Designing a minibinder against SCO3923

We start with a helical minibinder of 71 residues, which lays its second and third helices across strands and loops of SCO3923, an uncharacterized protein from Streptomyces coelicolor. All structures and binding effects here are computed rather than measured, so they may be mistaken.

The target: MKAFRLDELEAERAANDGAYLQFLRERNMSVGLYALDAGTTDSQKPHAQDEVYFVVSGRAAITVGMETTQVARGSVVYVPAGVAHKFHHISEDLRVLVVFSPPES

The starting design: GNFNFNFSPEAQEIYDYLMKQLEKGKSMNEVLWIMLDIMGELEEEGADDEQTEEDFEALFEAMKEIKKELQ

Along the binder's helix 2, N29 hydrogen bonds to the target backbone at G82 and A84, W33 lies against target K45, P46 and V83 through H85, and L36 rests on target T63 and A84 through K86. Binder M28, L32, F60, M63, K64 and K67 gather around target M66. At the other end of the interface, binder E43 and E53 hydrogen bond to target H89. We compare each variant with the running best, beginning with this design.

Variant 1. T52V+E53M, in helix 3, is predicted to bind better than the start. E53's hydrogen bond to target H89 gives way to a methionine lying against both H88 and H89, while V52 grazes H89 where threonine had no steady contact. Binder D49 also settles against H89. These histidines may welcome a flexible, nonpolar neighbor, though we cannot divide the credit between the mutations. Both are carried forward.

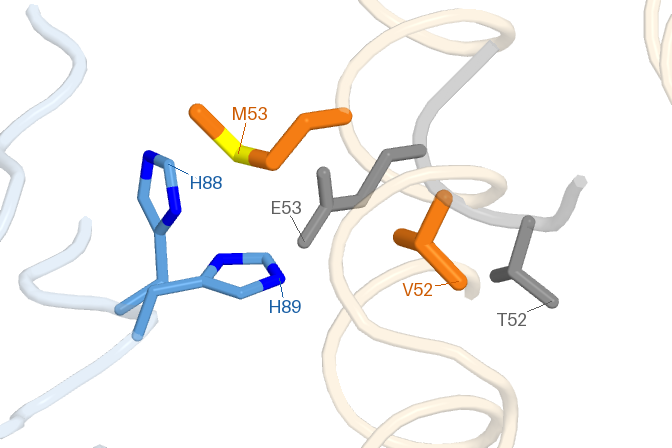
T52V+E53M beside target H88 and H89, with old side chains in gray, new ones in orange and target residues in blue. Dashes in these pictures mark polar contacts in a single prediction; the discussion ignores those that don't recur across predictions.

Variant 2. With F56H+F60L, further along helix 3, the modelled interaction gets stronger. F56 had no lasting contact, whereas H56 meets target H88; L60 keeps the phenylalanine's contacts with target T63 and M66. Elsewhere, binder D37 gains a salt bridge to target K86, while binder M39 and E43 leave H88. The smaller side chains may let the helices settle differently. This pair joins the first in the running best.

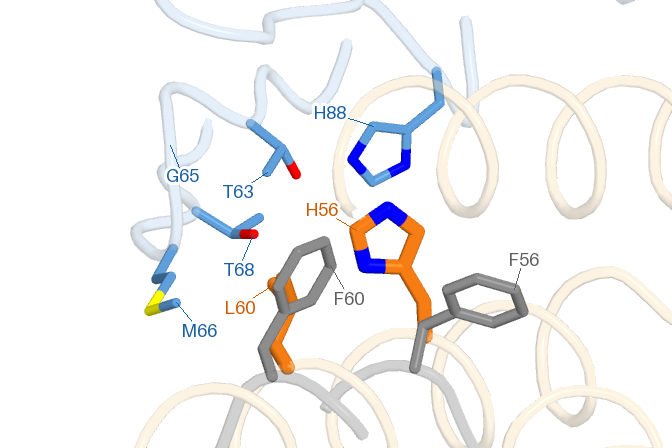
F56H+F60L with target T63, M66, T68 and H88.

Variant 3. N29W+W33L, in helix 2, is computed to be strongly unfavorable. N29 was hydrogen bonding to the target backbone, and W33 was spanning the target's P46 loop and the stretch around A84. Now the binder cannot be placed reliably, so we have no new contacts to interpret. Losing a small polar amide and a broad ring together plausibly unseats this end. We keep neither mutation.

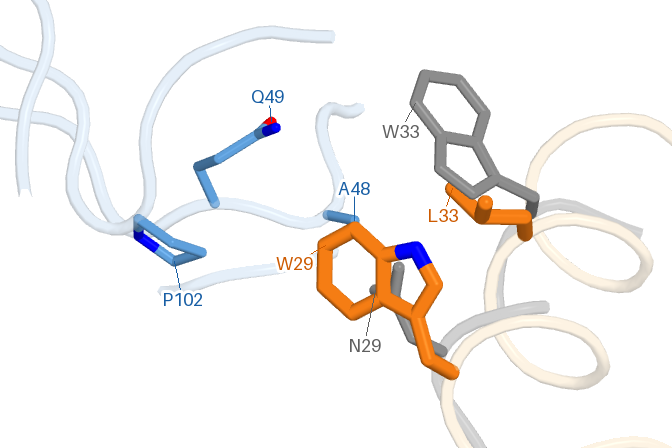
N29W+W33L near target A48, Q49 and P102, with the old binder superimposed on the new pose.

Variant 4. E44K+K67Y is predicted to bind worse. On helix 2, K44 leans on target T41, which glutamate only brushed; on helix 3, Y67 meets target M66 as lysine did. However, binder N29 loses its packing against target V83, and binder D49 and V52 lose theirs against target H89. The cost may lie in those indirect changes, and the running best stands.

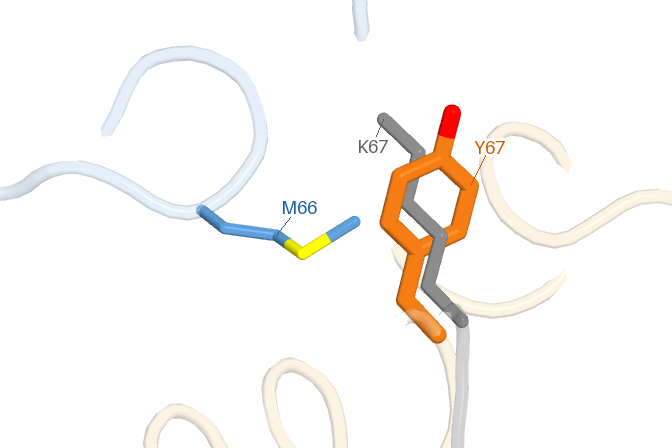
K67Y next to target M66.

Variant 5. L36Q+E44T, both in helix 2, makes the modelled interaction much weaker. Q36 adds a hydrogen bond to the backbone of target H85 but gives up target T63, and T44 remains at the fringe. Binder W33 slips off target V83 and H85, and binder D37 loses its salt bridge. One hydrogen bond probably cannot repay the burial of a polar amide where leucine fitted. The pair is dropped.

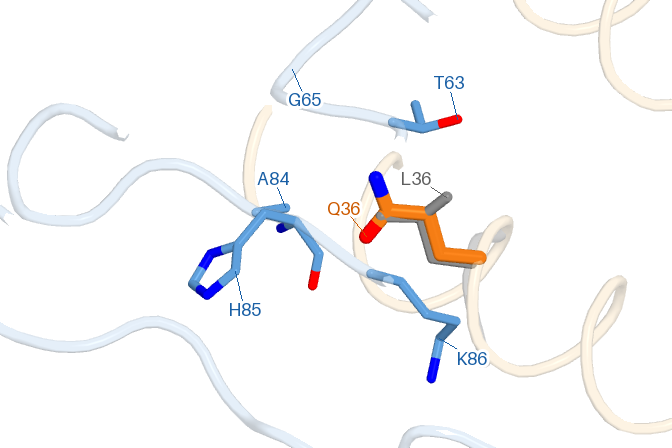
L36Q among target T63, G65, A84, H85 and K86.

Variant 6. For L36E+D37E, the predicted binding is far worse. E36 still reaches target T63 and K86, but leaves A84 and H85. The longer acid at binder position 37 only skims target K45 and K86, without the salt bridge aspartate made. A charge at 36 is likely costly to take out of water, and keeping the charge at 37 does not guarantee keeping its pairing. Neither is retained.

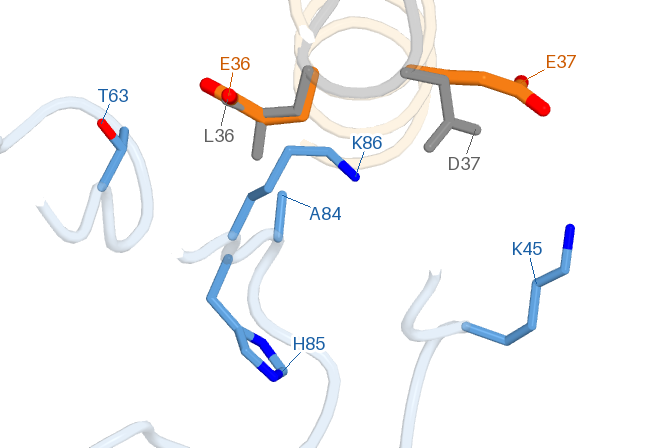
L36E+D37E with target K45, T63, A84, H85 and K86.

Variant 7. W33F+D49P leaves the modelled interaction about unchanged. F33 holds on to target K45 and P46, though it no longer covers V83 through H85. In helix 3, P49 preserves the backbone hydrogen bond to target H89 without aspartate's packing. A smaller aromatic ring seems tolerable at 33, at least alongside this proline, but the running best stays as it is.

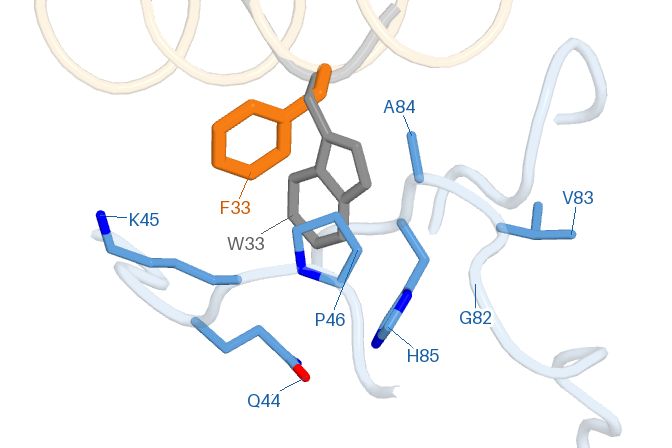
W33F beside target Q44 through P46 and G82 through H85.

Variant 8. M53Y+K64F, in helix 3, is computed to be highly unfavorable. M53 had fitted against target H88 and H89, and K64 against target M66; with the substitutions, no dependable binding arrangement emerges. Rigid rings may fit poorly where flexible chains could adapt, but we cannot tell which site is responsible. Both are set aside.

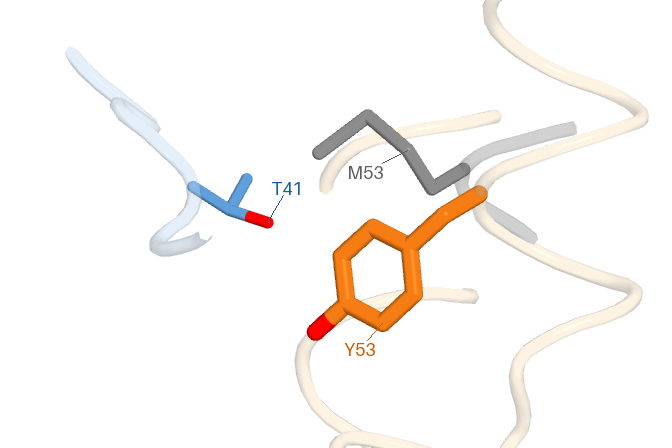
M53Y near target T41, with the old binder overlaid on the new pose.

Variant 9. M53E+H56F restores two starting residues and is predicted to bind much worse. F56 contacts target T63 and H88, but E53 hardly reaches target H89 and lacks methionine's contact with H88. Binder D49 and V52 also let go of H89, and new hydrogen bonds from helix 2 apparently fail to compensate. This supports keeping M53 and H56, without separating their contributions.

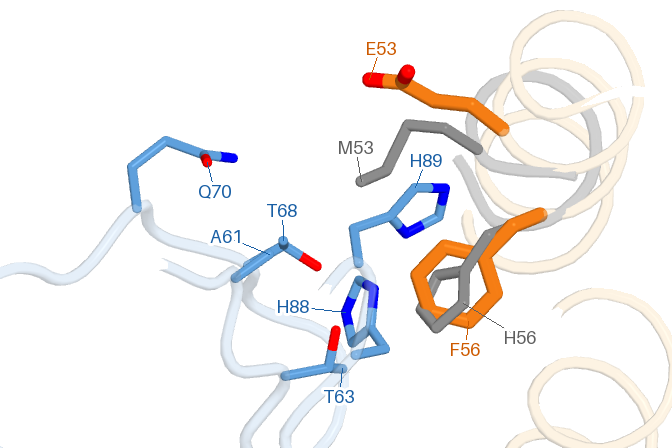
M53E+H56F with target T63, T68, Q70, H88 and H89.

Variant 10. I34M+D49P is computed to be roughly neutral. Position 34, in helix 2, makes no steady target contact with either side chain, and P49 again keeps the backbone hydrogen bond to target H89. Binder G40 and E44 gain hydrogen bonds to target T41, while binder W33 loses target V83 and binder L60 loses target T63. Perhaps these changes cancel. We do not adopt the pair.

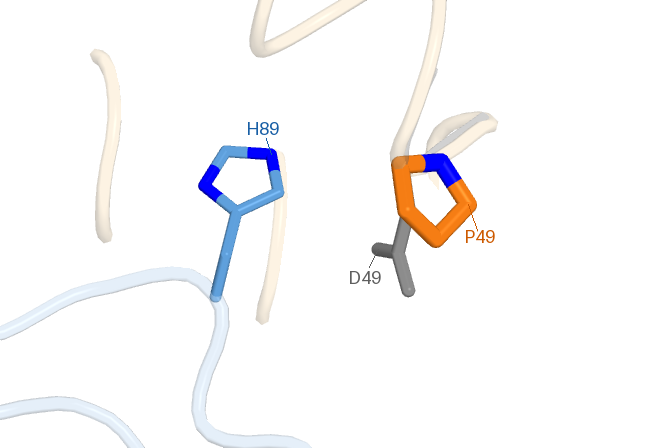
D49P beside target H89.

Variant 11. Under W33T+E43S, the modelled interaction gets far weaker. S43 maintains glutamate's hydrogen bond to the backbone of target H89, but T33 only grazes target K45, P46 and A84. Threonine is probably too small to cover the surface that an aromatic ring does. Binder D49 and V52 also detach from H89, so both ends of the interface change. The running best is unaltered.

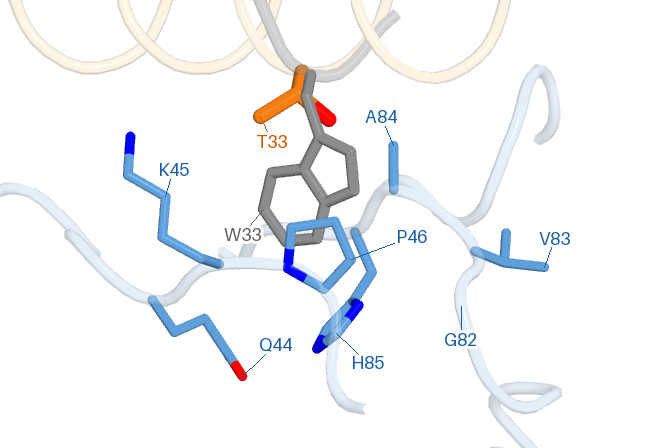
W33T with target K45, P46 and G82 through H85.

Variant 12. W33K+V52N is predicted to bind far worse. It removes the ring lying against target P46 and H85, along with the valine touching target H89, and yields no trustworthy placement of the binder. Both replacements are more polar and may be better satisfied in water, though we have no contacts to confirm that. We discard both.

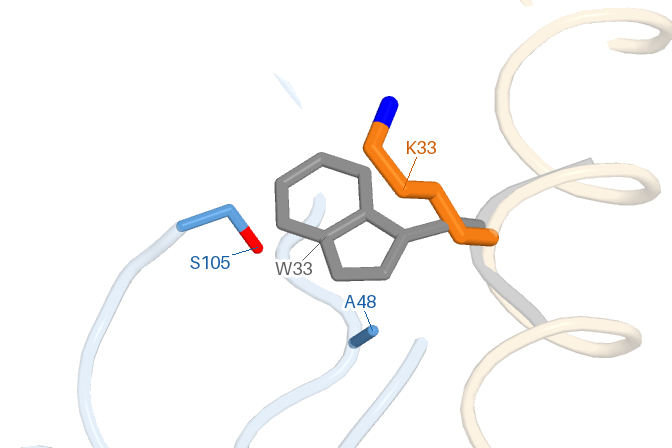
W33K near target A48 and S105, with the old binder aligned to the new pose.

Variant 13. N29W+D49Y is computed to be very unfavorable. Y49 preserves aspartate's contacts with target H89. W29 lies against target G65 and V83, but the hydrogen bonds to G82 and A84 are gone; binder L32 also leaves G65, and binder L60 leaves target M66. We may suspect the bulky replacement of asparagine, although neither variant containing N29W tests it alone. The pair goes no further.

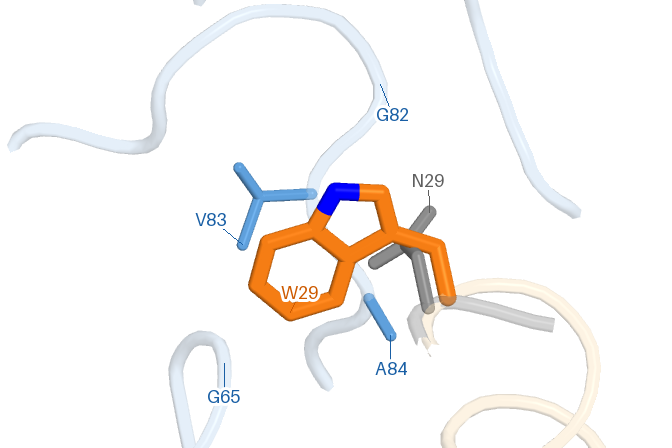
N29W among target G65, G82, V83 and A84.

Variant 14. With W33Q+M53Q, predicted binding falls sharply. Q33 touches target P46 and A84 and hydrogen bonds to the H85 backbone, but loses K45 and V83. Q53 still touches target H89, without methionine's backbone hydrogen bond or its contact with H88, and binder D49 and V52 come away from H89. Polar amides seem a poor exchange for nonpolar surface at one or both sites. W33 and M53 stay.

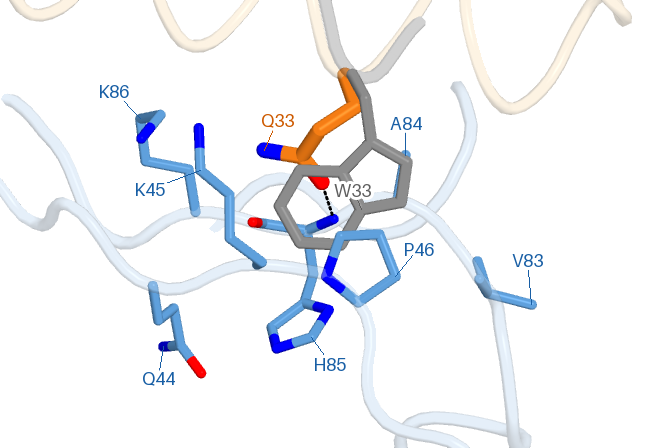
W33Q beside target K45, P46 and V83 through K86.

Variant 15. W33V+H56L greatly weakens the modelled interaction. The old side chains met the target around P46 and H85, and at H88, respectively; the new design has no well-defined position on the target. Both replacements are nonpolar, which suggests that hydrophobicity alone is insufficient and that size or ring shape matters. Neither is kept.

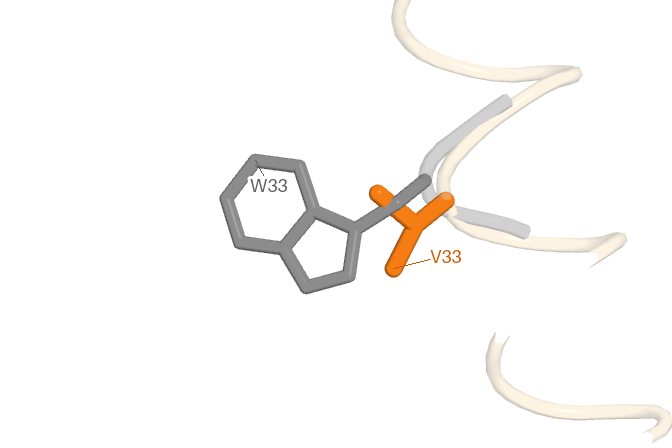
W33V with the old binder superimposed on the new pose and no target residues drawn.

Variant 16. N29K+L36N, in helix 2, is predicted to bind much worse. Lysine replaces the short amide that bonded to target G82 and A84, while asparagine replaces the leucine seated against target T63 and A84 through K86. The resulting placement is too uncertain to read. Either lost hydrogen bonding or lost nonpolar packing could be responsible, and we stay with the running best.

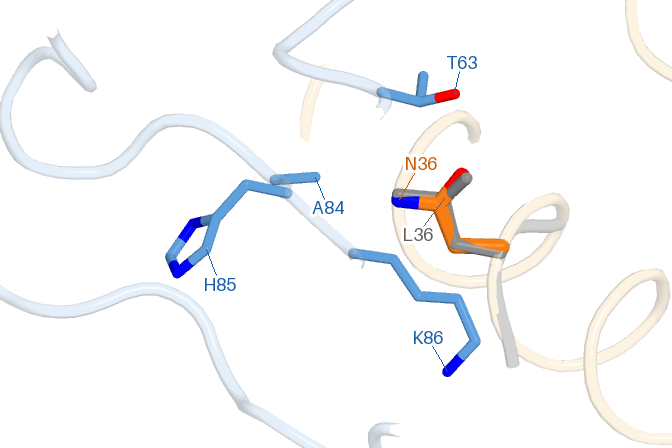
L36N with target T63, A84, H85 and K86.

Variant 17. D16N+D49P is computed to be slightly favorable. Position 16, in helix 1, has no steady target contact before or after. P49 retains the backbone hydrogen bond to target H89 while shedding aspartate's packing, and binder W33 gains contact with target K86. The contacts offer little explanation, and since D49P also appears in two neutral variants, we cannot credit it alone. Both mutations are carried forward.

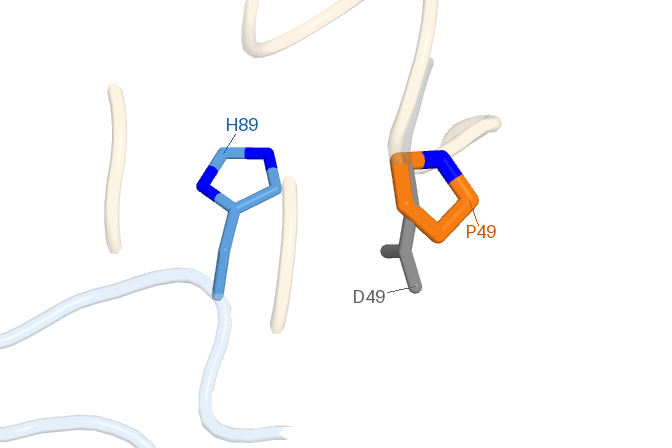
D49P next to target H89.

The overall best is therefore variant 17, which carries D16N+D49P+T52V+E53M+F56H+F60L. It is predicted to bind far better than the start, with a confidently modelled interface.

Its sequence: GNFNFNFSPEAQEIYNYLMKQLEKGKSMNEVLWIMLDIMGELEEEGADPEQVMEDHEALLEAMKEIKKELQ

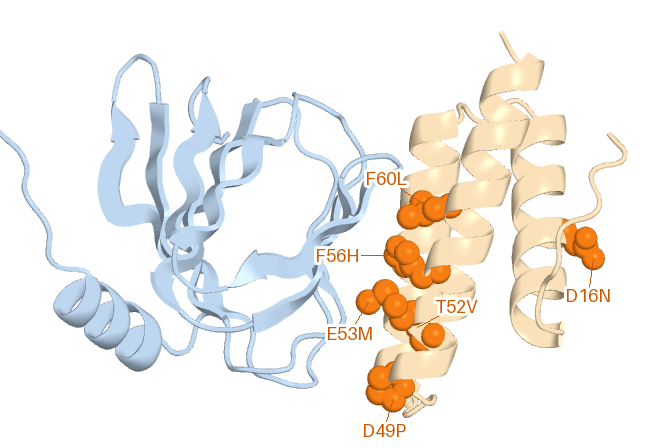
The whole final complex, with the target in pale blue, the binder in pale orange and side chains that differ from the start as orange spheres.

So what does this target want from a binder? Because the mutations come in pairs, our reading of each position is an inference. On helix 2, the predictions favor a small amide at 29 for the target backbone at G82 and A84, an aromatic ring at 33 against target K45 and P46, and a nonpolar leucine at 36 against target T63 and A84 through K86. Tryptophan covers more of the target at 33, though phenylalanine appears tolerated. Aspartate at 37 supplies a salt bridge to target K86.

On helix 3, they favor valine at 52 and flexible methionine at 53 by the target's H88 and H89 pair, with a backbone hydrogen bond from binder position 49 to H89. Histidine at 56 touches target H88 and, in the final model, hydrogen bonds to target T63. Leucine at 60 joins binder M28, L32, K64 and K67 around target M66.

The predictions argue against large side chains at binder position 29, nonaromatic ones at 33, polar or charged ones at 36, and glutamate, glutamine or tyrosine at 53. Above all, they discourage giving up close nonpolar packing in exchange for an extra hydrogen bond.